Designing an antibody against UPF0147 protein Ferp_1430

The target, the archaeal UPF0147 protein Ferp_1430: MNEALKNALDILNKIIHDDSVPRNVRRVASEIKEELSSGENIAVKAATAISTLEELSADPNLPMHVRTMIWNLTSQLERLAVE

The starting antibody Fv: VH: QVQLQESGPGLVKPSETLSLTCTVSGGSISSRNYYWGWIRQPPGKGLEWIGSIHSSGLTDYNPSLKSRVTISVDTSKNQFSLKMNSMTAADTAVYYCARLHEKPISPGSSQSYLFVDYWGQGTLVTVSS VL: QSALTQPPSVSGAPGQRVAISCTGSSANIGAGRYVHWYQQLPRTAPKLLIYGNNNRPSGVPDRFSGSQSGTSASLVITGLQPEDEADYFCQSDDQYSSAVVFGTGTKVTVL

This is the structural model for those sequences.
Amino acid sequence: MNEALKNALDILNKIIHDDSVPRNVRRVASEIKEELSSGENIAVKAATAISTLEELSADPNLPMHVRTMIWNLTSQLERLAVE
Amino acid sequence: QVQLQESGPGLVKPSETLSLTCTVSGGSISSRNYYWGWIRQPPGKGLEWIGSIHSSGLTDYNPSLKSRVTISVDTSKNQFSLKMNSMTAADTAVYYCARLHEKPISPGSSQSYLFVDYWGQGTLVTVSS
Amino acid sequence: QSALTQPPSVSGAPGQRVAISCTGSSANIGAGRYVHWYQQLPRTAPKLLIYGNNNRPSGVPDRFSGSQSGTSASLVITGLQPEDEADYFCQSDDQYSSAVVFGTGTKVTVL
């Protein structure tokens, strides 16, 4: 398994199971996890995920710790999108 | 138009497991803005949310019931289900399946609200020896 | 964990105005969470009446309206009709835990 993919899935699982993360952010994380777990078209799916996460990050009311999780996730997804 | 139909036994013995299925027609269970939920109503009493599931597998449960509830989805059958262990007489109720609509509070907000836009007909489950 | 508080019953004559309160806490309505309302006619499933505090879905008469202030919300029925006799439930949620919480329910009686 690609190390960036493993790290992305680990961060996604943390987001999904963290009750301090807003529900719709947890839903987006769950969708991204499902897509990446298929093993197909990973680079395209990672690029799509980055776009979705950037939209969520535009909310000034997003809790700072959630924003940090999203930045870390985006860093891993960027490595997947260039491959 | 979306329709929800509960199916399952109407009678469950104490300590046994309730198993209910909800069949969704007129719409896809995989639509991303919807959660699929179970809500119950003891006879003559109010409504209690049991839990919900998103087609991606994300689940949330009422904390008071979480230890004995499992909700699952089968996208190939356009169905979702409820299992509730260790049933007692206090669990006698009409059980509804429901579609919950998630909407952002404002465009681009990380905050959203969740309401029931479609209810099933309900099925009475009696827990009796 | 606590249900939203509603009066057990309200009544009015046909044509009159009735109001149903829904009181929550700083953890839900007071935190800006929206309130939704459901009508349940006898022996039927509930039906969505108002969502997002004050939005009426298609098919709901404009004599039904909703509002929210502080830790409370209100459903108002003007021009009360005999067919409005039903149970009414409010509902809110917690966007983090996804906990959905219903009100205790109000029976509306048309005199």
């Amino acid at each position: 398994m690609n190390e960036a993919l493993k790290n992305a899935l680990d961060i996604l699982n943390k987001i999904i199971h963290d009750d301090s993360v807003p529900r719709n952010v947890r839903r987006v994380a769950s969708e991204i996890k499902e897509e990446l777990s298929s093993g197909e078209n990973i680079a395209v799916k990672a690029a799509t995920a980055i776009s979705t996460l950037e939209e969520l990050s535009a909310d000034p009311n997003l809790p700072m710790h959630v924003r940090t999780m999203i930045w870390n996730l985006t860093s891993q997804l960027e490595r997947l999108a260039v491959e | 138009q979306v329709q929800l139909q509960e199916s399952g036994p109407g009678l469950v013995k104490p300590s046994e497991t309730l198993s209910l299925t909800c069949t969704v027609s007129g719409g896809s269970i995989s639509s991303r803005n919807y959660y699929w939920g179970w809500i119950r109503q003891p006879p003559g009493k109010g409504l209690e949310w049991i839990g919900s599931i998103h087609s991606s597998g994300l689940t949330d449960y009422n904390p008071s019931l979480k230890s004995r509830v499992t909700i699952s989805v089968d996208t190939s059958k356009n169905q979702f289900s409820l299992k509730m262990n260790s049933m007692t007489a206090a669990d006698t109720a009409v059980y509804y399946c429901a579609r919950l609509h998630e909407k952002p509070i404002s465009p681009g907000s990380s905050q959203s609200y969740l309401f029931v836009d479609y209810w099933g007909q309900g099925t009475l489950v009696t827990v009796s020896s | 964990q606590s249900a939203l508080t509603q009066p057990p019953s309200v009544s009015g004559a046909p044509g009159q105005r009735v109001a149903i309160s829904c009181t929550g806490s700083s953890a839900n309505i007071g935190a800006g969470r929206y309130v939704h309302w459901y009508q349940q006619l006898p022996r039927t499933a509930p039906k969505l009446l108002i969502y997002g505090n004050n939005n009426r879905p298609s098919g709901v008469p404009d004599r039904f309206s909703g509002s929210q202030s502080g830790t409370s919300a209100s459903l108002v029925i003007t021009g009360l009709q005999p067919e409005d006799e039903a149970d009414y439930f409010c509902q809110s949620d917690d966007q983090y835990s996804s906990a959905v919480v219903f009100g205790t329910g109000t029976k509306v009686t048309v005199l």

The site is largely helical. Target Arg23, Arg26 and Arg27 form a positive patch, which the antibody meets with heavy Asp60, heavy Glu102 and light Asp93. CDR-H2 also reaches target Ser30 and Glu31, while CDR-H3 reaches target Asn24 and Asp59.

Antibody residues are marked heavy or light and numbered sequentially along each chain; unmarked residues are the target's. Each variant is compared with its parent, the best design so far. All structures and binding outcomes here are computed predictions, not measurements.

1. Problem: Heavy Leu58 rests against target Arg26 and Arg27. Is heavy Leu58→Tyr predicted to weaken binding? Solution: No, binding looks unaffected, and the parent stays. The tyrosine keeps both contacts, hydrogen-bonds to Arg26 and reaches Ser30. Nearby gains and losses, including a lost bond from heavy Ser56 to Ser30, may cancel out.

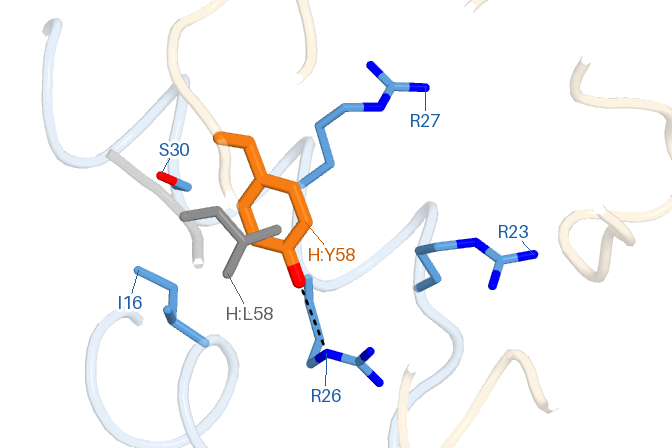
Heavy Leu58→Tyr beside target Arg26, Arg27 and Ser30, with the old side chain gray, the new one orange and target residues blue. Throughout, dashed lines are the polar contacts of just the one model drawn; the text goes by what most predictions agree on, which may be fewer bonds.

2. Problem: Heavy Ser110 hydrogen-bonds to target Asp59 through its side chain, and to Asn24 and Asp59 through its backbone. What should we expect from heavy Ser110→Lys? Solution: Binding is likely to be greatly impaired. The lysine cannot be placed reliably, so no contacts explain why it fares so badly near an acidic partner.

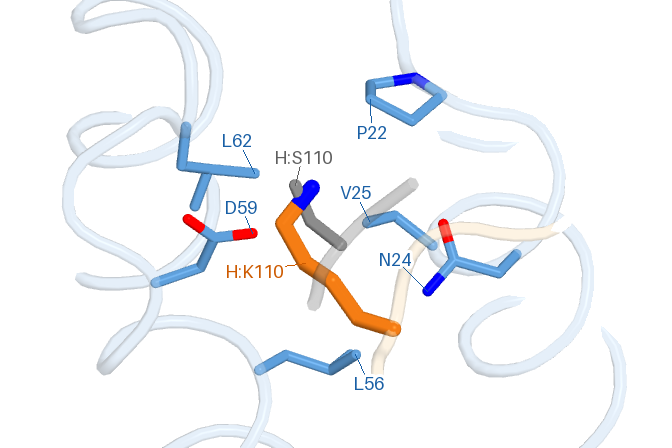
Heavy Ser110→Lys with target Asn24, Asp59 and Leu62.

3. Problem: Heavy Ser56 hydrogen-bonds to target Ser30 and touches Glu31; heavy Leu114 lies against Arg23. Do heavy Ser56→His and heavy Leu114→Asp help or harm? Solution: They harm predicted binding severely. The histidine bonds to Glu34 instead of Ser30, and the aspartate forms a salt bridge with Arg23, which loses a hydrogen bond to heavy Ser112. Either change could be responsible.

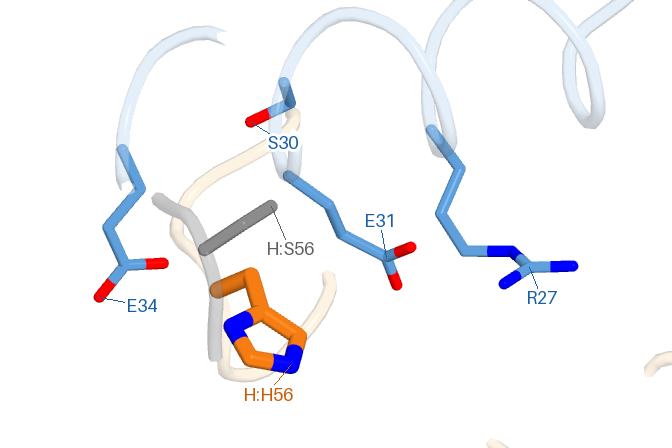
Heavy Ser56→His with target Ser30, Glu31 and Glu34.

4. Problem: Heavy Ser112 hydrogen-bonds to target Arg23 through both backbone and side chain. Does heavy Ser112→Thr weaken modelled binding? Solution: Yes, it does. Threonine keeps both bonds and touches Asn24, but heavy Glu102 and heavy Ser109 lose their contacts with Asn24. The extra methyl group may disturb the loop's fit.

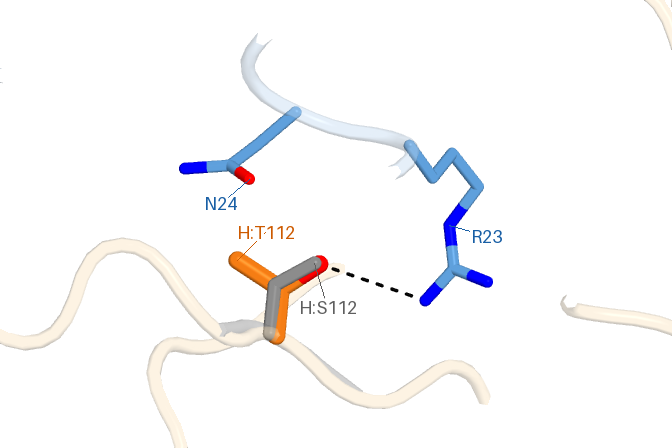
Heavy Ser112→Thr beside target Arg23 and Asn24.

5. Problem: Heavy Ser109 and light Gln95 make backbone hydrogen bonds to target Asn24 and Arg23, respectively. How should heavy Ser109→Gly with light Gln95→Ala compare with the parent? Solution: Binding is expected to be much weaker. The glycine keeps its bond, but the alanine has no lasting contact, and Asn24 loses two other partners. Side chains may help position a backbone for bonding, though the two effects cannot be separated.

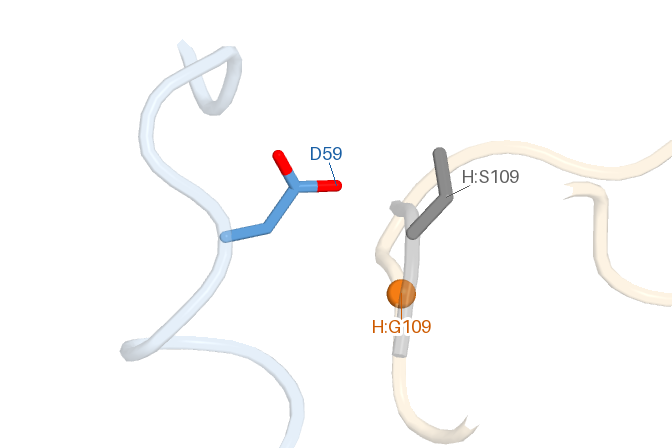
Heavy Ser109→Gly near target Asp59.

6. Problem: Heavy Leu58 lies along target Arg26 and Arg27, while heavy Gly108 only grazes Glu55 and Asp59. Do heavy Leu58→Asp and heavy Gly108→Ala help or harm? Solution: They do great harm to predicted binding. No dependable structure emerges, so lost packing on the arginines and reduced loop flexibility remain guesses.

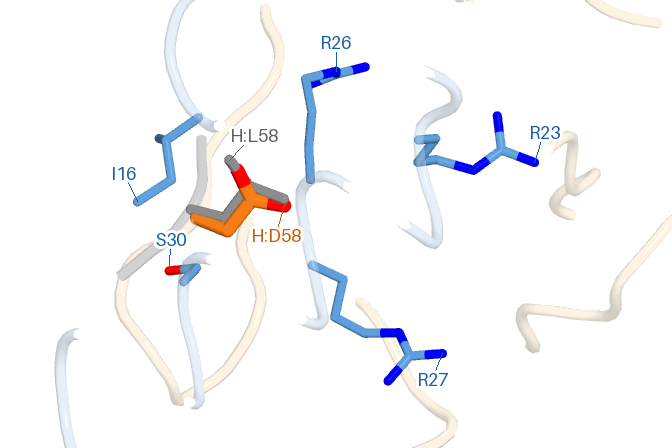
Heavy Leu58→Asp, overlaid on the parent's pose, with target Arg26, Arg27 and Ser30.

7. Problem: Heavy Ser56 sits against target Ser30 and Glu31, hydrogen-bonding to the former. Is heavy Ser56→Arg expected to weaken binding? Solution: Yes, greatly. The arginine makes a salt bridge with Glu34 but leaves Ser30, and heavy Tyr35, heavy His54 and heavy Leu58 each lose some packing. The long side chain probably disrupts a close fit against the helix.

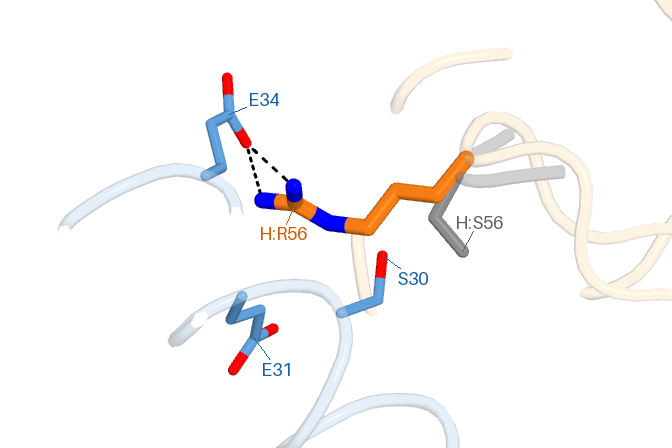
Heavy Ser56→Arg with target Ser30, Glu31 and Glu34, the parent overlaid on the new pose.

8. Problem: Heavy Asp60 forms a salt bridge with target Arg26, and heavy Leu114 touches Arg23. What is the outlook for heavy Asp60→Gln with heavy Leu114→Arg? Solution: Predicted binding is far poorer. The new contacts are uncertain, but removing a negative charge and adding a positive one plausibly suits this arginine-rich patch badly.

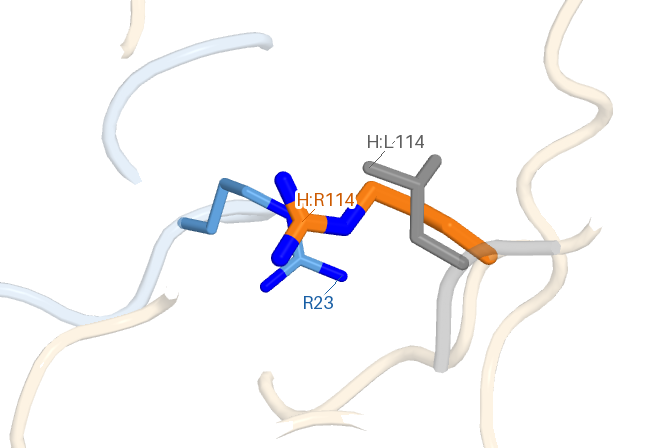
Heavy Leu114→Arg beside target Arg23.

9. Problem: The backbone of heavy Ser109 bonds to target Asn24, and heavy Leu114 leans on Arg23. Do heavy Ser109→Gly and heavy Leu114→Phe help or harm? Solution: They harm modelled binding badly. Both new residues keep those contacts, yet heavy Ser112 loses a hydrogen bond to Arg23, among other losses. A looser loop or a bulkier ring could be the cause.

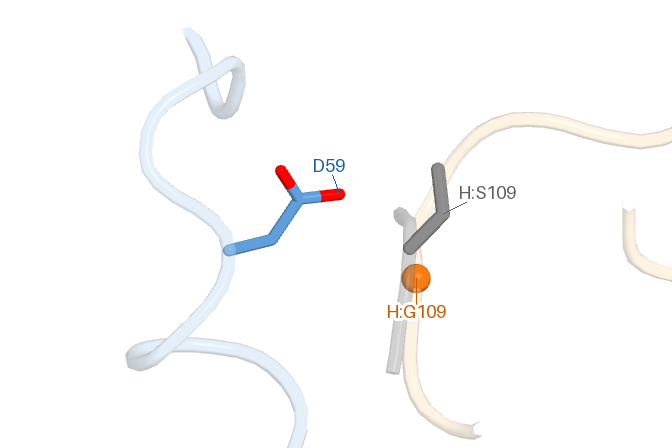
Heavy Ser109→Gly with target Asp59.

10. Problem: Heavy Ser56 bonds to target Ser30 and touches Glu31; heavy Ile105 has no lasting target contact. Do heavy Ser56→Thr and heavy Ile105→Tyr weaken binding? Solution: No, they are predicted to strengthen it, and both pass into the new parent. Threonine keeps the side-chain bond and the packing, while the tyrosine finds no steady partner. Elsewhere, heavy Lys66 gains a salt bridge to Asp19, and heavy Glu102 loses its bridge to Arg23 but packs against Arg27. Keeping a small hydroxyl side chain probably suits Ser30, though neither change can be credited alone.

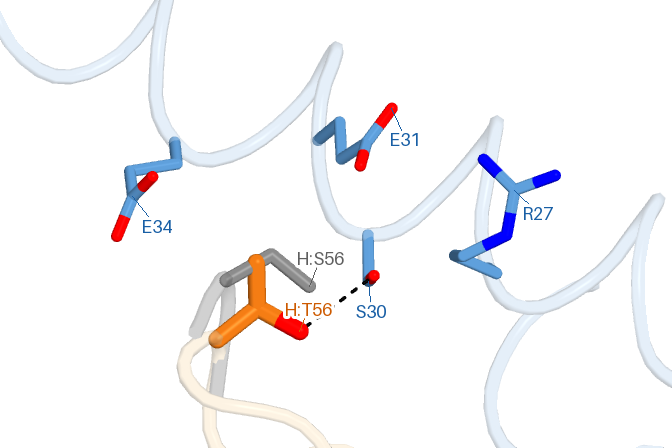
Heavy Ser56→Thr beside target Ser30 and Glu31.

11. Problem: Heavy Glu102 now touches target Asn24 and forms a salt bridge with Arg27; heavy Tyr113 just brushes Arg23. What should we expect from heavy Glu102→Leu with heavy Tyr113→Lys? Solution: Binding is likely to fall far below the parent's. Leucine lies against Arg23 and Arg27 without pairing their charges, and lysine makes no stable contact. The shift toward positive charge is a plausible cause.

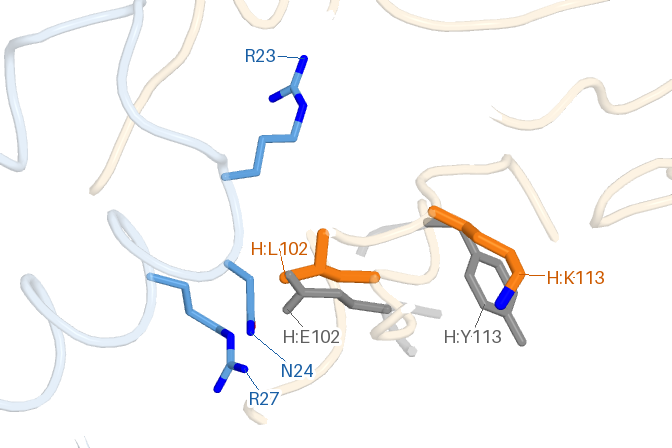
Heavy Glu102→Leu and heavy Tyr113→Lys with target Arg23, Asn24 and Arg27.

12. Problem: Heavy Thr59 hardly reaches target Arg26, while heavy Leu114 rests on Arg23. Do heavy Thr59→Gly and heavy Leu114→Glu help or harm? Solution: They harm computed binding greatly. The glycine has no steady partner. Glutamate keeps the packing and adds a salt bridge to Arg23, but heavy Ser112 loses its backbone bond there and heavy Lys66 loses Asp19. The acid may upset the arrangement around Arg23, or the glycine may loosen CDR-H2.

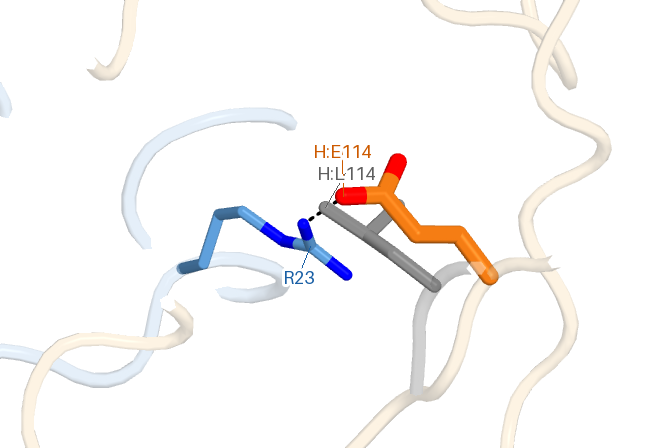
Heavy Leu114→Glu beside target Arg23.

13. Problem: Heavy Ser106, in CDR-H3, makes no consistent target contact. Does heavy Ser106→Tyr weaken binding? Solution: No, it strengthens predicted binding, and this variant becomes the parent. The tyrosine lies against Asp59 and hydrogen-bonds to it and to Asn61, while heavy Ser109 gives up a bond to Asp59. The ring probably carries a hydroxyl across a gap that serine cannot span.

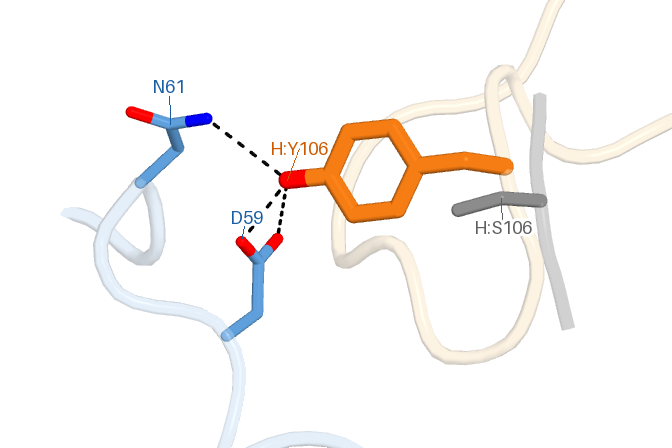
Heavy Ser106→Tyr with target Asp59 and Asn61.

14. Problem: Heavy Thr56 hydrogen-bonds to target Ser30; heavy Ser110 bonds to Asp59 and touches Leu62. How should heavy Thr56→Leu with heavy Ser110→Gly compare with the parent? Solution: Binding is expected to be sharply impaired. Leucine still touches Ser30 and Glu31, and glycine keeps the backbone bond to Asp59, but both side-chain hydrogen bonds vanish. This suggests that at least one of the hydroxyls matters.

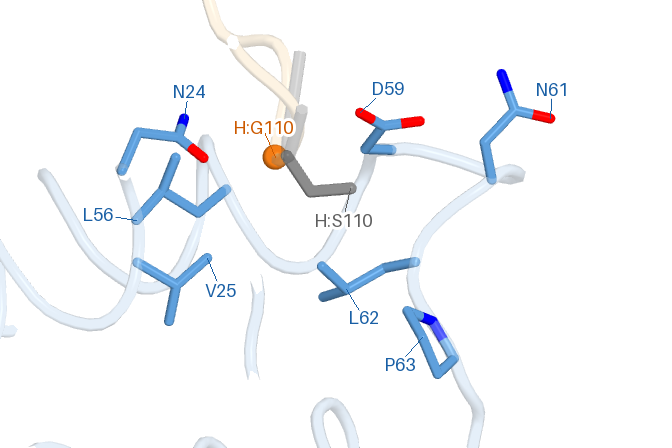
Heavy Ser110→Gly with target Asn24, Asp59 and Leu62.

15. Problem: Heavy Ser110 contacts target Asp59 and Leu62, and light Asp93 forms a salt bridge with Arg23. Do heavy Ser110→Ile and light Asp93→Gln help or harm? Solution: They harm predicted binding severely. Isoleucine reaches further, to Pro22, Val25 and Asn61, but lacks the side-chain bond to Asp59. The glutamine scarcely meets Arg23, and heavy Tyr106 loses its bond to Asn61. Broader packing apparently cannot repay these polar losses.

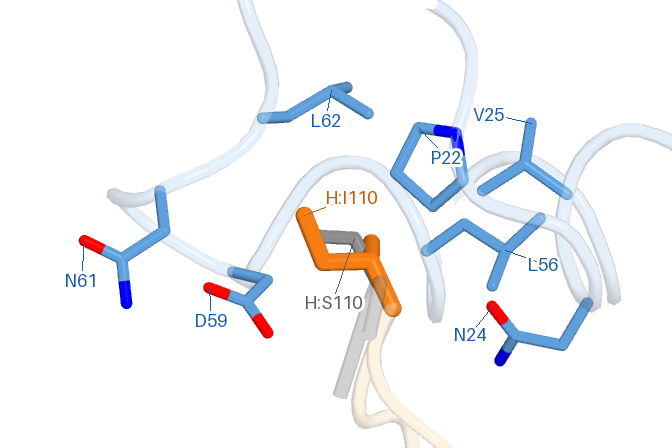
Heavy Ser110→Ile among target Pro22, Val25, Asp59, Asn61 and Leu62.

16. Problem: Heavy Ser109 bonds through its backbone to target Asn24, and heavy Ser110 engages Asp59 and Leu62. Do heavy Ser109→Leu and heavy Ser110→Trp weaken modelled binding? Solution: Yes, they do. Leucine keeps the backbone bond, and tryptophan bonds to Asp59 while spreading over Pro22, Asn61, Leu62 and Pro63. However, heavy Tyr106 loses its hold on Asp59 and Asn61, suggesting that the two rings compete for one surface.

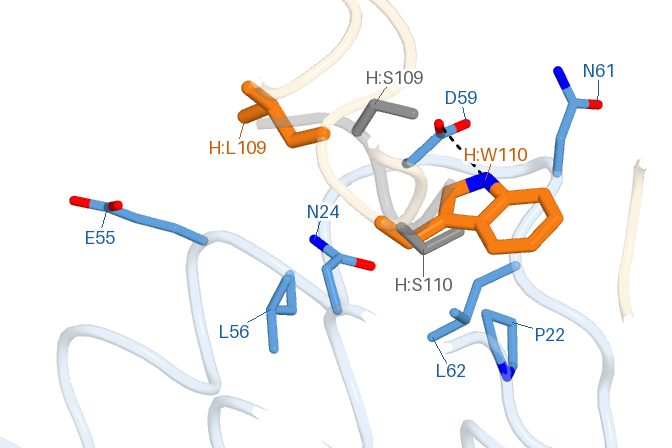
Heavy Ser109→Leu and heavy Ser110→Trp with target Pro22, Asn24, Asp59 and Asn61.

The best design is variant 13, which carries heavy Ser56→Thr, heavy Ile105→Tyr and heavy Ser106→Tyr and is predicted to bind far better than the start, with a confidently modelled interface.

Its sequence: VH: QVQLQESGPGLVKPSETLSLTCTVSGGSISSRNYYWGWIRQPPGKGLEWIGSIHSTGLTDYNPSLKSRVTISVDTSKNQFSLKMNSMTAADTAVYYCARLHEKPYYPGSSQSYLFVDYWGQGTLVTVSS VL: QSALTQPPSVSGAPGQRVAISCTGSSANIGAGRYVHWYQQLPRTAPKLLIYGNNNRPSGVPDRFSGSQSGTSASLVITGLQPEDEADYFCQSDDQYSSAVVFGTGTKVTVL

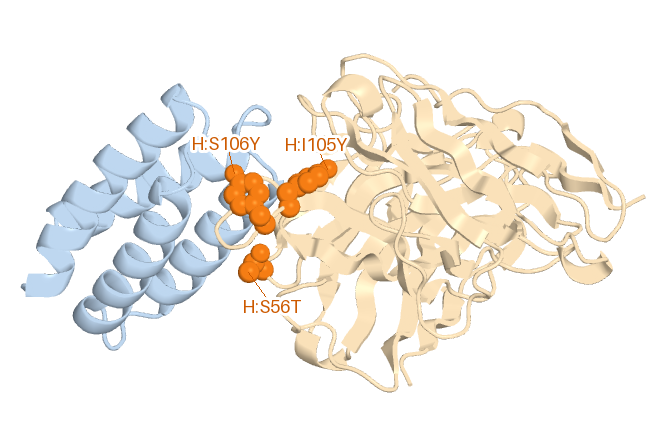
The final complex, with the target pale blue, the antibody pale orange and side chains that differ from the start as orange spheres.

What does this target want? The predictions favor acids facing its arginines: light Asp93 for Arg23, heavy Asp60 for Arg26 and heavy Glu102 for Arg27. Heavy Tyr35, heavy Leu58 and heavy Leu114 pack along those same side chains, and tyrosine does about as well at heavy 58. Small hydroxyl residues suit the close contacts: threonine at heavy 56 for Ser30, serine at heavy 110 for Asp59, and serine rather than threonine at heavy 112 for Arg23. Tyrosine at heavy 106 extends the interface to Asn61 and reinforces it at Asp59.

The predictions argue against adding positive charge, removing those acids, or placing bulky residues at heavy 56 and heavy 110. Replacing heavy Leu114 or introducing glycine also fares poorly, though only paired changes test this. A new salt bridge or wider packing is not favored when it costs the close hydrogen bonds of those hydroxyl residues.